Client: My target is a PepSY domain-containing protein from Arthrobacter: MPGSAAVDVDYSDDRQGWEVELISGGTEHEVLVLADGSEVLDQRDKGPADEEDRLAIESATVSLSEAIQTAQQAAAGDLEEASLEDEGDKPVWEVEIRAEGGGLTEVVIDAVSGEQIR

My starting minibinder is: SERFDEEEARRAFEEAGDDPRAVERFLERFARYLRSIAGPGVEMSWRVRSDSVELAVRFRGLPYRTSMYGPLSSPAKIFARKLRRMEKLVLR

Predicted structure:
């Protein structure tokens, strides 16, 4: 999506959909998307993005969808959550995969190189 | 009420600074909170150092382990988010 970057996705059982956070033009937006991704149900502005998120986006070269794809190749299960984080001045994607039994496996991906760190 | 608030947790860890004992005291309170909402079957453990935190929770055989690196105060946002994920697992 031109001019915006997705930085967080989290499945909400209560809302029956994906809560996606985007940063566009320094402003954070929240978008609710149907579980199958076919329709945007809601969108709102959340104000200026914080500095950590802005800096992580500026340095990251790996997209949310690329990080999820890499994580699902590394760990079997369904996406539960993914977020771009600033870990010790290094941008990382933390991807939480729900195993069939219900536990969570965390895959951490370097947001610059795209390689799995943990 | 005693609901977990991710932003309050972030601020608490920022105020704790790089003091592992302050972080451990918060984790002890959080572990009691998890047991209060899901019962004694919740097992939570941690290893807190000045430059890293390792966390684990297990509930009804469902594991979650996670870690983060850097000065304790620097990753406060990540730390708070990890606790939120543990709560989500327990409430499932």
């Amino acid at each position: 999506m031109p001019g915006s970057a997705a930085v967080d996705v989290d499945y909400s059982d209560d809302r029956q959909g994906w809560e996606v956070e985007l940063i566009s033009g320094g402003t954070e937006h929240e978008v609710l998307v149907l579980a199958d991704g076919s329709e945007v149900l809601d969108q709102r502005d959340k104000g200026p993005a914080d500095e950590e998120d802005r800096l992580a986006i500026e340095s990251a070269t790996v997209s949310l969808s690329e990080a999820i794809q890499t994580a699902q190749q590394a760990a079997a299960g369904d996406l539960e959550e993914a977020s771009l984080e600033d870990e010790g001045d290094k941008p990382v994607w933390e991807v939480e995969i729900r195993a069939e039994g219900g536990g969570l496996t965390e895959v951490v991906i370097d947001a610059v190189s795209g390689e799995q760190i943990r | 009420s005693e609901r977990f608030d991710e932003e309050e947790a972030r601020r608490a860890f920022e105020e704790a600074g790089d003091d592992p004992r302050a972080v451990e005291r918060f984790l002890e309170r959080f572990a009691r909170y998890l047991r209060s909402i899901a019962g004694p079957g919740v097992e939570m453990s941690w290893r807190v150092r000045s430059d890293s935190v390792e966390l684990a929770v297990r509930f009804r055989g469902l594991p979650y382990r996670t870690s983060m690196y850097g000065p304790l105060s620097s990753p406060a946002k990540i730390f708070a988010r990890k606790l939120r994920r543990m709560e989500k697992l327990v409430l499932r």

What is the site like?

Consultant: It is a sheet rich in acidic side chains. The binder's third helix lies across it, while its third strand makes a backbone hydrogen bond with target L104. None of these binders has been made or tested, so structures and outcomes alike are predictions. Each trial is compared with the baseline, the best design so far.

Client: The first trial combines Y64I, L89N and R92H. Binder Y64 hydrogen-bonds to target E96 and E106, L89 grazes target G102 and G103, and R92 pairs with target E80. Does this help or hurt?

Consultant: It hurts predicted binding badly. The variant has no reliable placement on the target. Losing the tyrosine and arginine contacts may contribute, but no single change can be blamed.

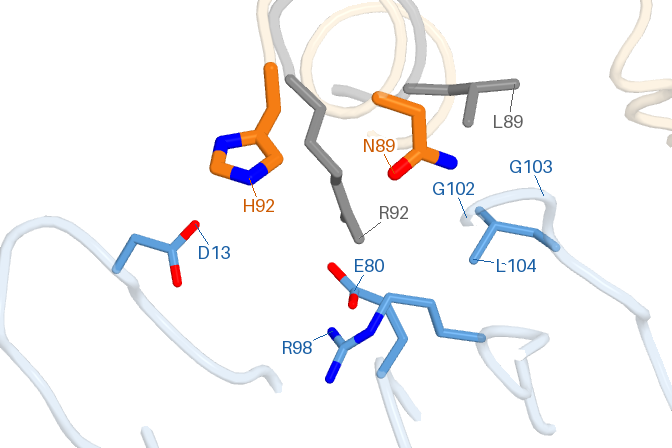
R92H and L89N overlaid on the earlier pose near target E80, R98, G102 and G103, with old side chains gray, new ones orange and target residues blue. The close-ups each come from a single predicted structure, whose polar contacts are dashed; the text counts only contacts that most of the models share.

Client: Binder R65 only brushes target E106. What verdict would you give R65Y?

Consultant: Unfavourable; predicted binding goes down, and the docking becomes uncertain. So faint a contact explains little, though losing positive charge near an acidic surface may matter.

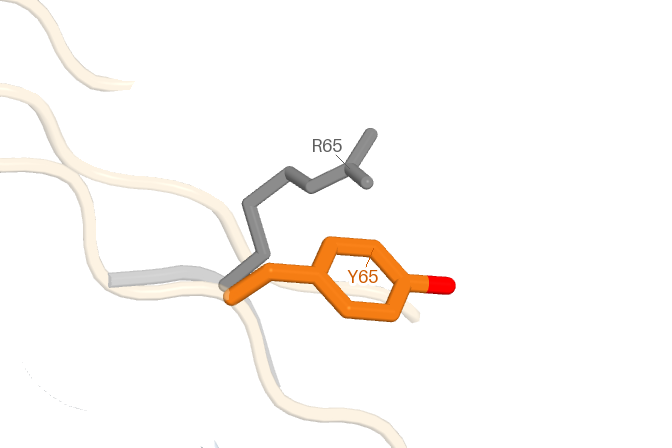
R65Y, with no target residue close enough to draw.

Client: Quick check on K77H, where the lysine forms salt bridges with target D50 and D53: gain, loss, or wash?

Consultant: A predicted loss, with no dependable bound arrangement. Histidine, shorter and mostly neutral, probably cannot replace those bridges.

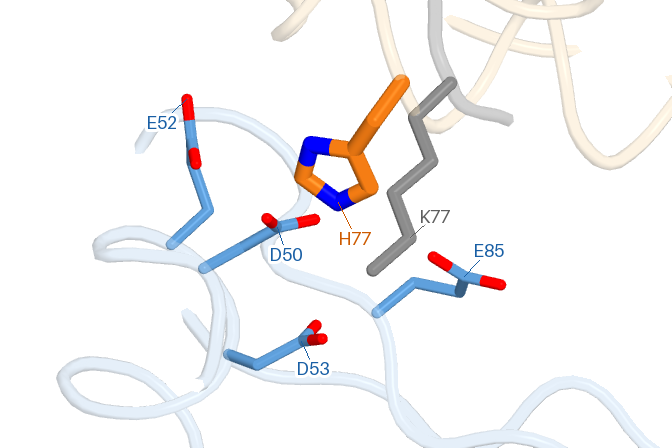
K77H near target D50, E52, D53 and E85.

Client: Do I78L, K88R and R92P together help or hurt? Binder I78 rests on target E85, K88 engages target D10, Y11 and E80, and R92 bridges to target E80.

Consultant: Neither, as modelled. L78 touches target E85 and E87, R88 pairs with target D10 and E81, and P92 makes no lasting contact. Gains and losses may cancel, and the starting design remains the baseline.

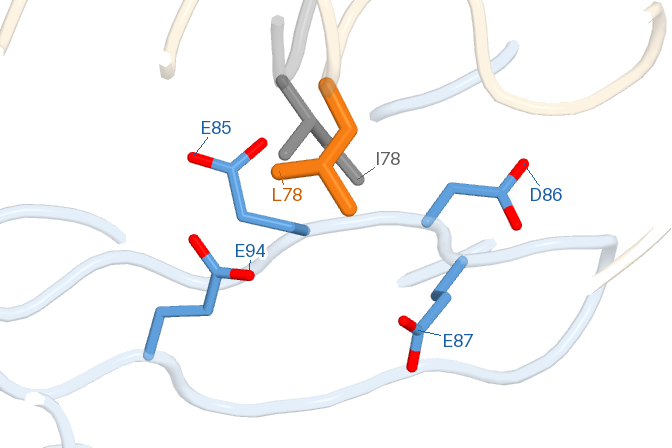
I78L near target E85, D86, E87 and E94.

Client: Your verdict on Y64L, Y69H and R85V? Binder Y64 contacts target E96, L104 and E106; Y69 meets target E87 and R118; R85 bridges target E81, E94, E96 and E106.

Consultant: Strongly unfavourable; expected binding drops sharply, and no convincing complex emerges. Removing so much polar bonding is a plausible cause, but the changes cannot be separated.

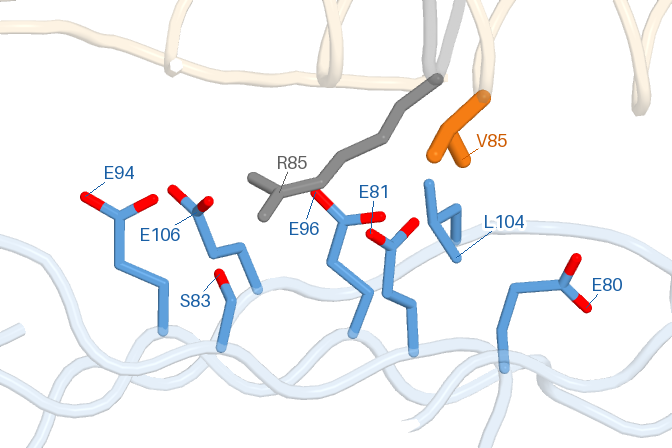
R85V near target E81, E94, E96 and E106.

Client: Binder R81 pairs with target D8 and E85 and leans on target S83. Is R81Y a gain, loss, or wash?

Consultant: A large predicted loss. The binder's position becomes unclear, probably because a bulky, neutral ring cannot satisfy those carboxylates.

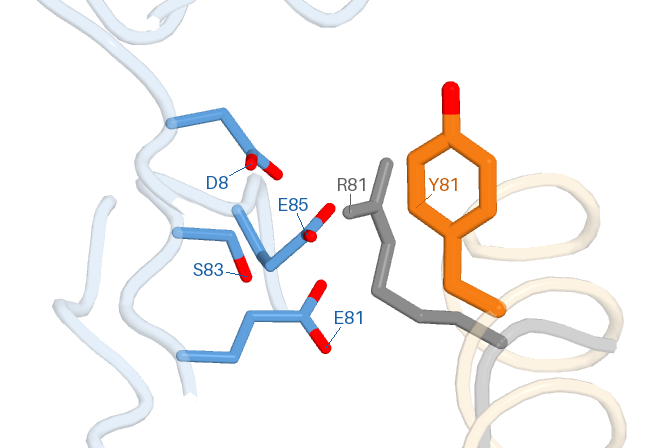
R81Y near target D8, E81, S83 and E85.

Client: Binder P75, in the third helix, has no persistent target contact. Does P75Q help or hurt?

Consultant: It helps predicted binding and joins the baseline. Q75 lies against target E87 and hydrogen-bonds to the backbone of target G88. Its reach may explain the gain, and replacing proline may also suit the helix.

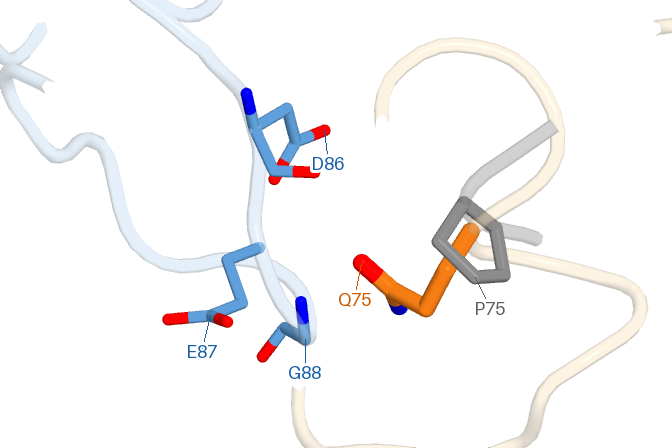
P75Q near target D86, E87 and G88.

Client: How would you judge R85K? Besides bridging its glutamate cluster, the arginine hydrogen-bonds to target S83.

Consultant: Unfavourable; computed binding falls. Lysine keeps target E94 and E96 but loses target E81, S83 and E106, while binder K88 loses its bond to target Y11. Charge alone seems insufficient here; which partners the side chain reaches probably matters.

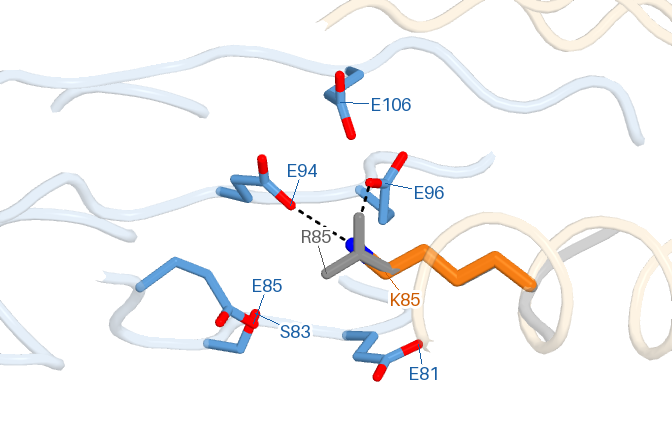
R85K near target E81, S83, E94, E96 and E106.

Client: Gain, loss, or wash for Y69F, I78N and R85H together? Binder Y69 touches target E87 and R118, I78 sits against target E85 and E87, and R85 holds that same cluster.

Consultant: A predicted gain, so all three enter the baseline. F69 keeps the tyrosine's contacts, N78 hydrogen-bonds to target E94, and H85 hydrogen-bonds to target E81 while nestling against target E96 and L104. Binder R81 trades target D8 for E81 and E94, and Q75 loses its bond to target G88. R81 may be taking over part of the old arginine's role, but credit belongs to the set.

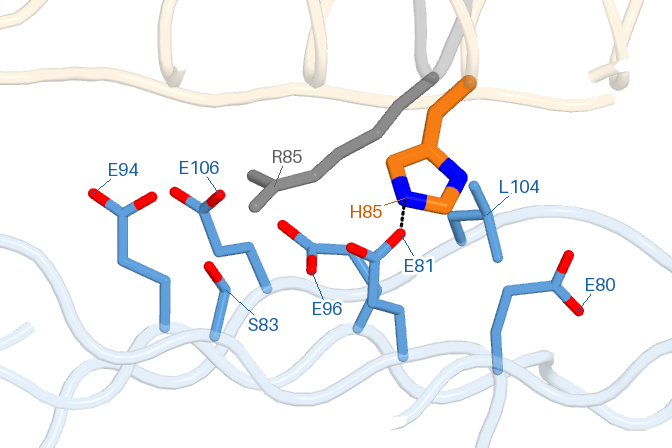
R85H near target E81, E94, E96 and L104.

Client: Binder R84 now forms salt bridges with target D10 and E81. Does R84M help or hurt?

Consultant: It hurts, by prediction. Methionine finds no stable partner, presumably because it offers length without charge, and binder K88 ends up near the similarly charged target R98.

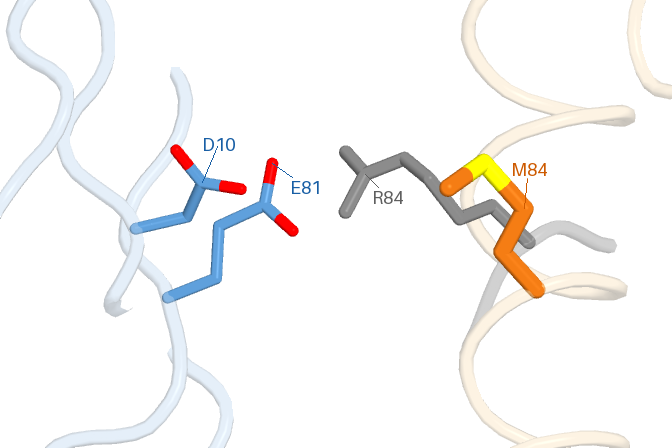
R84M near target D10 and E81.

Client: What is the verdict on R81Q? In this baseline, the arginine bridges target E81, E85, E94 and E96.

Consultant: Very unfavourable; modelled binding falls steeply. Glutamine hydrogen-bonds to target D8 and E81 but cannot form salt bridges. Together with the tyrosine result, this suggests the position needs a positive charge.

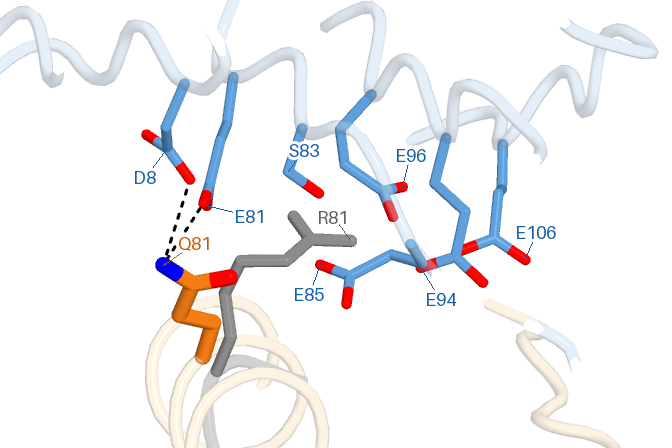
R81Q near target D8, E81, E85, E94 and E96.

Client: Binder F69 lies against target R118, with a backbone hydrogen bond to target E87. Quick check on the reversal F69Y: gain, loss, or wash?

Consultant: A predicted wash, so F69 stays. Both rings make the same contacts, suggesting that the hydroxyl matters little and the earlier gain comes from I78N, R85H or both.

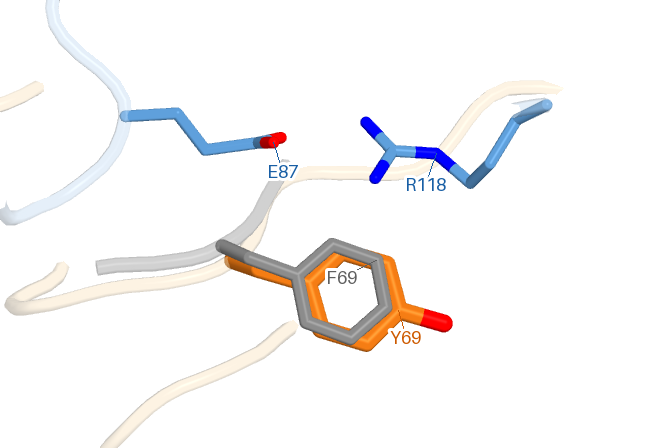
F69Y near target E87 and R118.

Client: Does H85F help or hurt? The histidine hydrogen-bonds to target E81 and touches target E96 and L104.

Consultant: It hurts expected binding. Phenylalanine fits against target E80, E81, E96 and L104 but lacks the hydrogen bond, and binder R81 loses its bridge to target E96. As with lysine, the missing polar link to target E81 may be the cost.

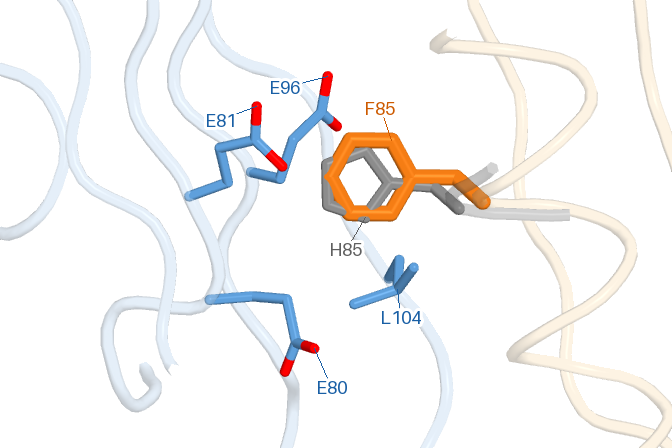
H85F near target E80, E81, E96 and L104.

Client: Binder S74 just skims target E52. Your verdict on S74K?

Consultant: Neutral; predicted binding is about flat, and serine stays. The lysine settles on no target residue, so its charge apparently adds little here.

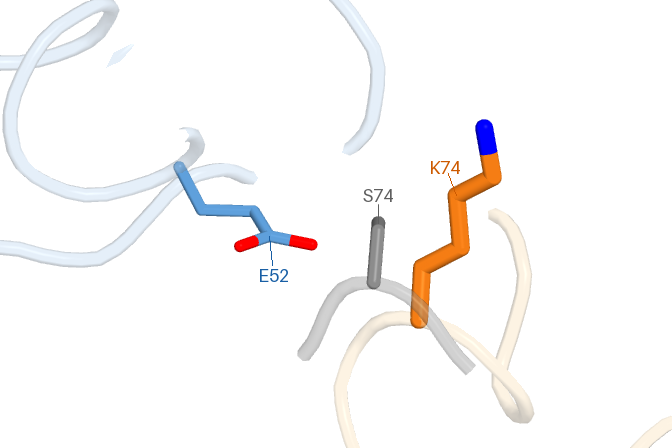
S74K near target E52.

Client: R84H replaces the arginine paired with target D10 and E81. Gain, loss, or wash?

Consultant: A computed loss. Histidine, like methionine, holds neither partner, which suggests this position needs both reach and charge.

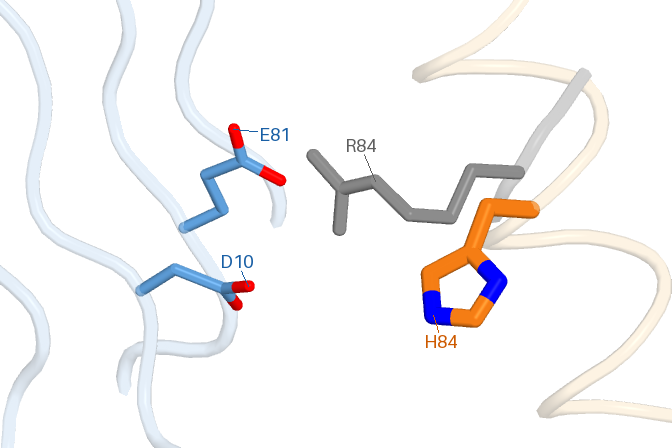
R84H near target D10 and E81.

Client: Binder L62, on the third strand, rests against target G102. Does L62R help or hurt?

Consultant: It helps in the prediction and becomes part of the baseline. Arginine touches the same glycine with no new salt bridge, while binder Y64 loses its hydrogen bond to target E96. These contacts do not explain the gain; longer-range attraction to the acidic target is one possibility.

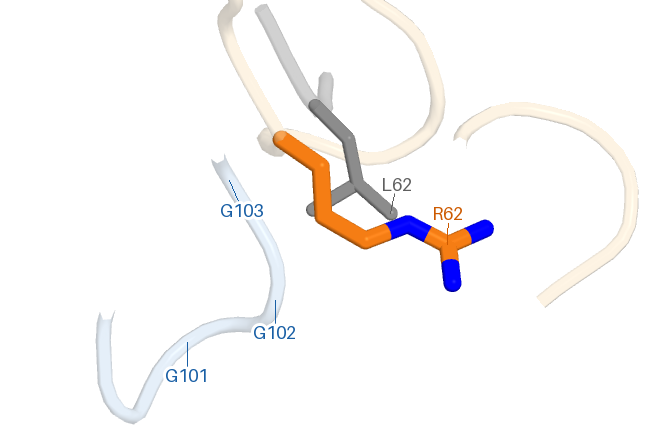
L62R near target G101, G102 and G103.

Client: Which design is best overall?

Consultant: The one carrying L62R, Y69F, P75Q, I78N and R85H. It is predicted to bind far better than the start, with a confidently modelled interface: SERFDEEEARRAFEEAGDDPRAVERFLERFARYLRSIAGPGVEMSWRVRSDSVELAVRFRGRPYRTSMFGPLSSQAKNFARKLRHMEKLVLR

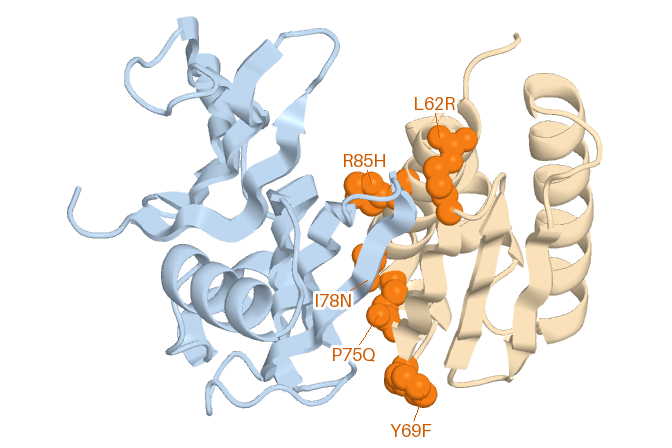
The final complex, with the target pale blue, the binder pale orange and side chains that differ from the start as orange spheres.

Client: What does this target want from a binder?

Consultant: The predictions favour long, positive side chains on the third helix that reach the target's carboxylates. Binder R81 is central, spanning target E81, E85, E94 and E96, while R84 holds target D10 and E81. Binder K82 pairs with target E94 and E106, though no trial changes it, and binder position 77 prefers lysine to histidine. Among those charges, the smaller polar pair N78 and H85 is favoured, hydrogen-bonding to target E94 and E81 respectively.

On the binder's strand, the favoured design has arginine at 62, P63 and Y64 against target L104, T66 bonded to target E106, and a ring at 69 against target R118, where phenylalanine and tyrosine do about equally well.

The predictions argue against removing the charge at binder positions 65, 77, 81 or 84, and against lysine or phenylalanine at 85, where a polar link to target E81 appears to matter more than charge or bulk alone.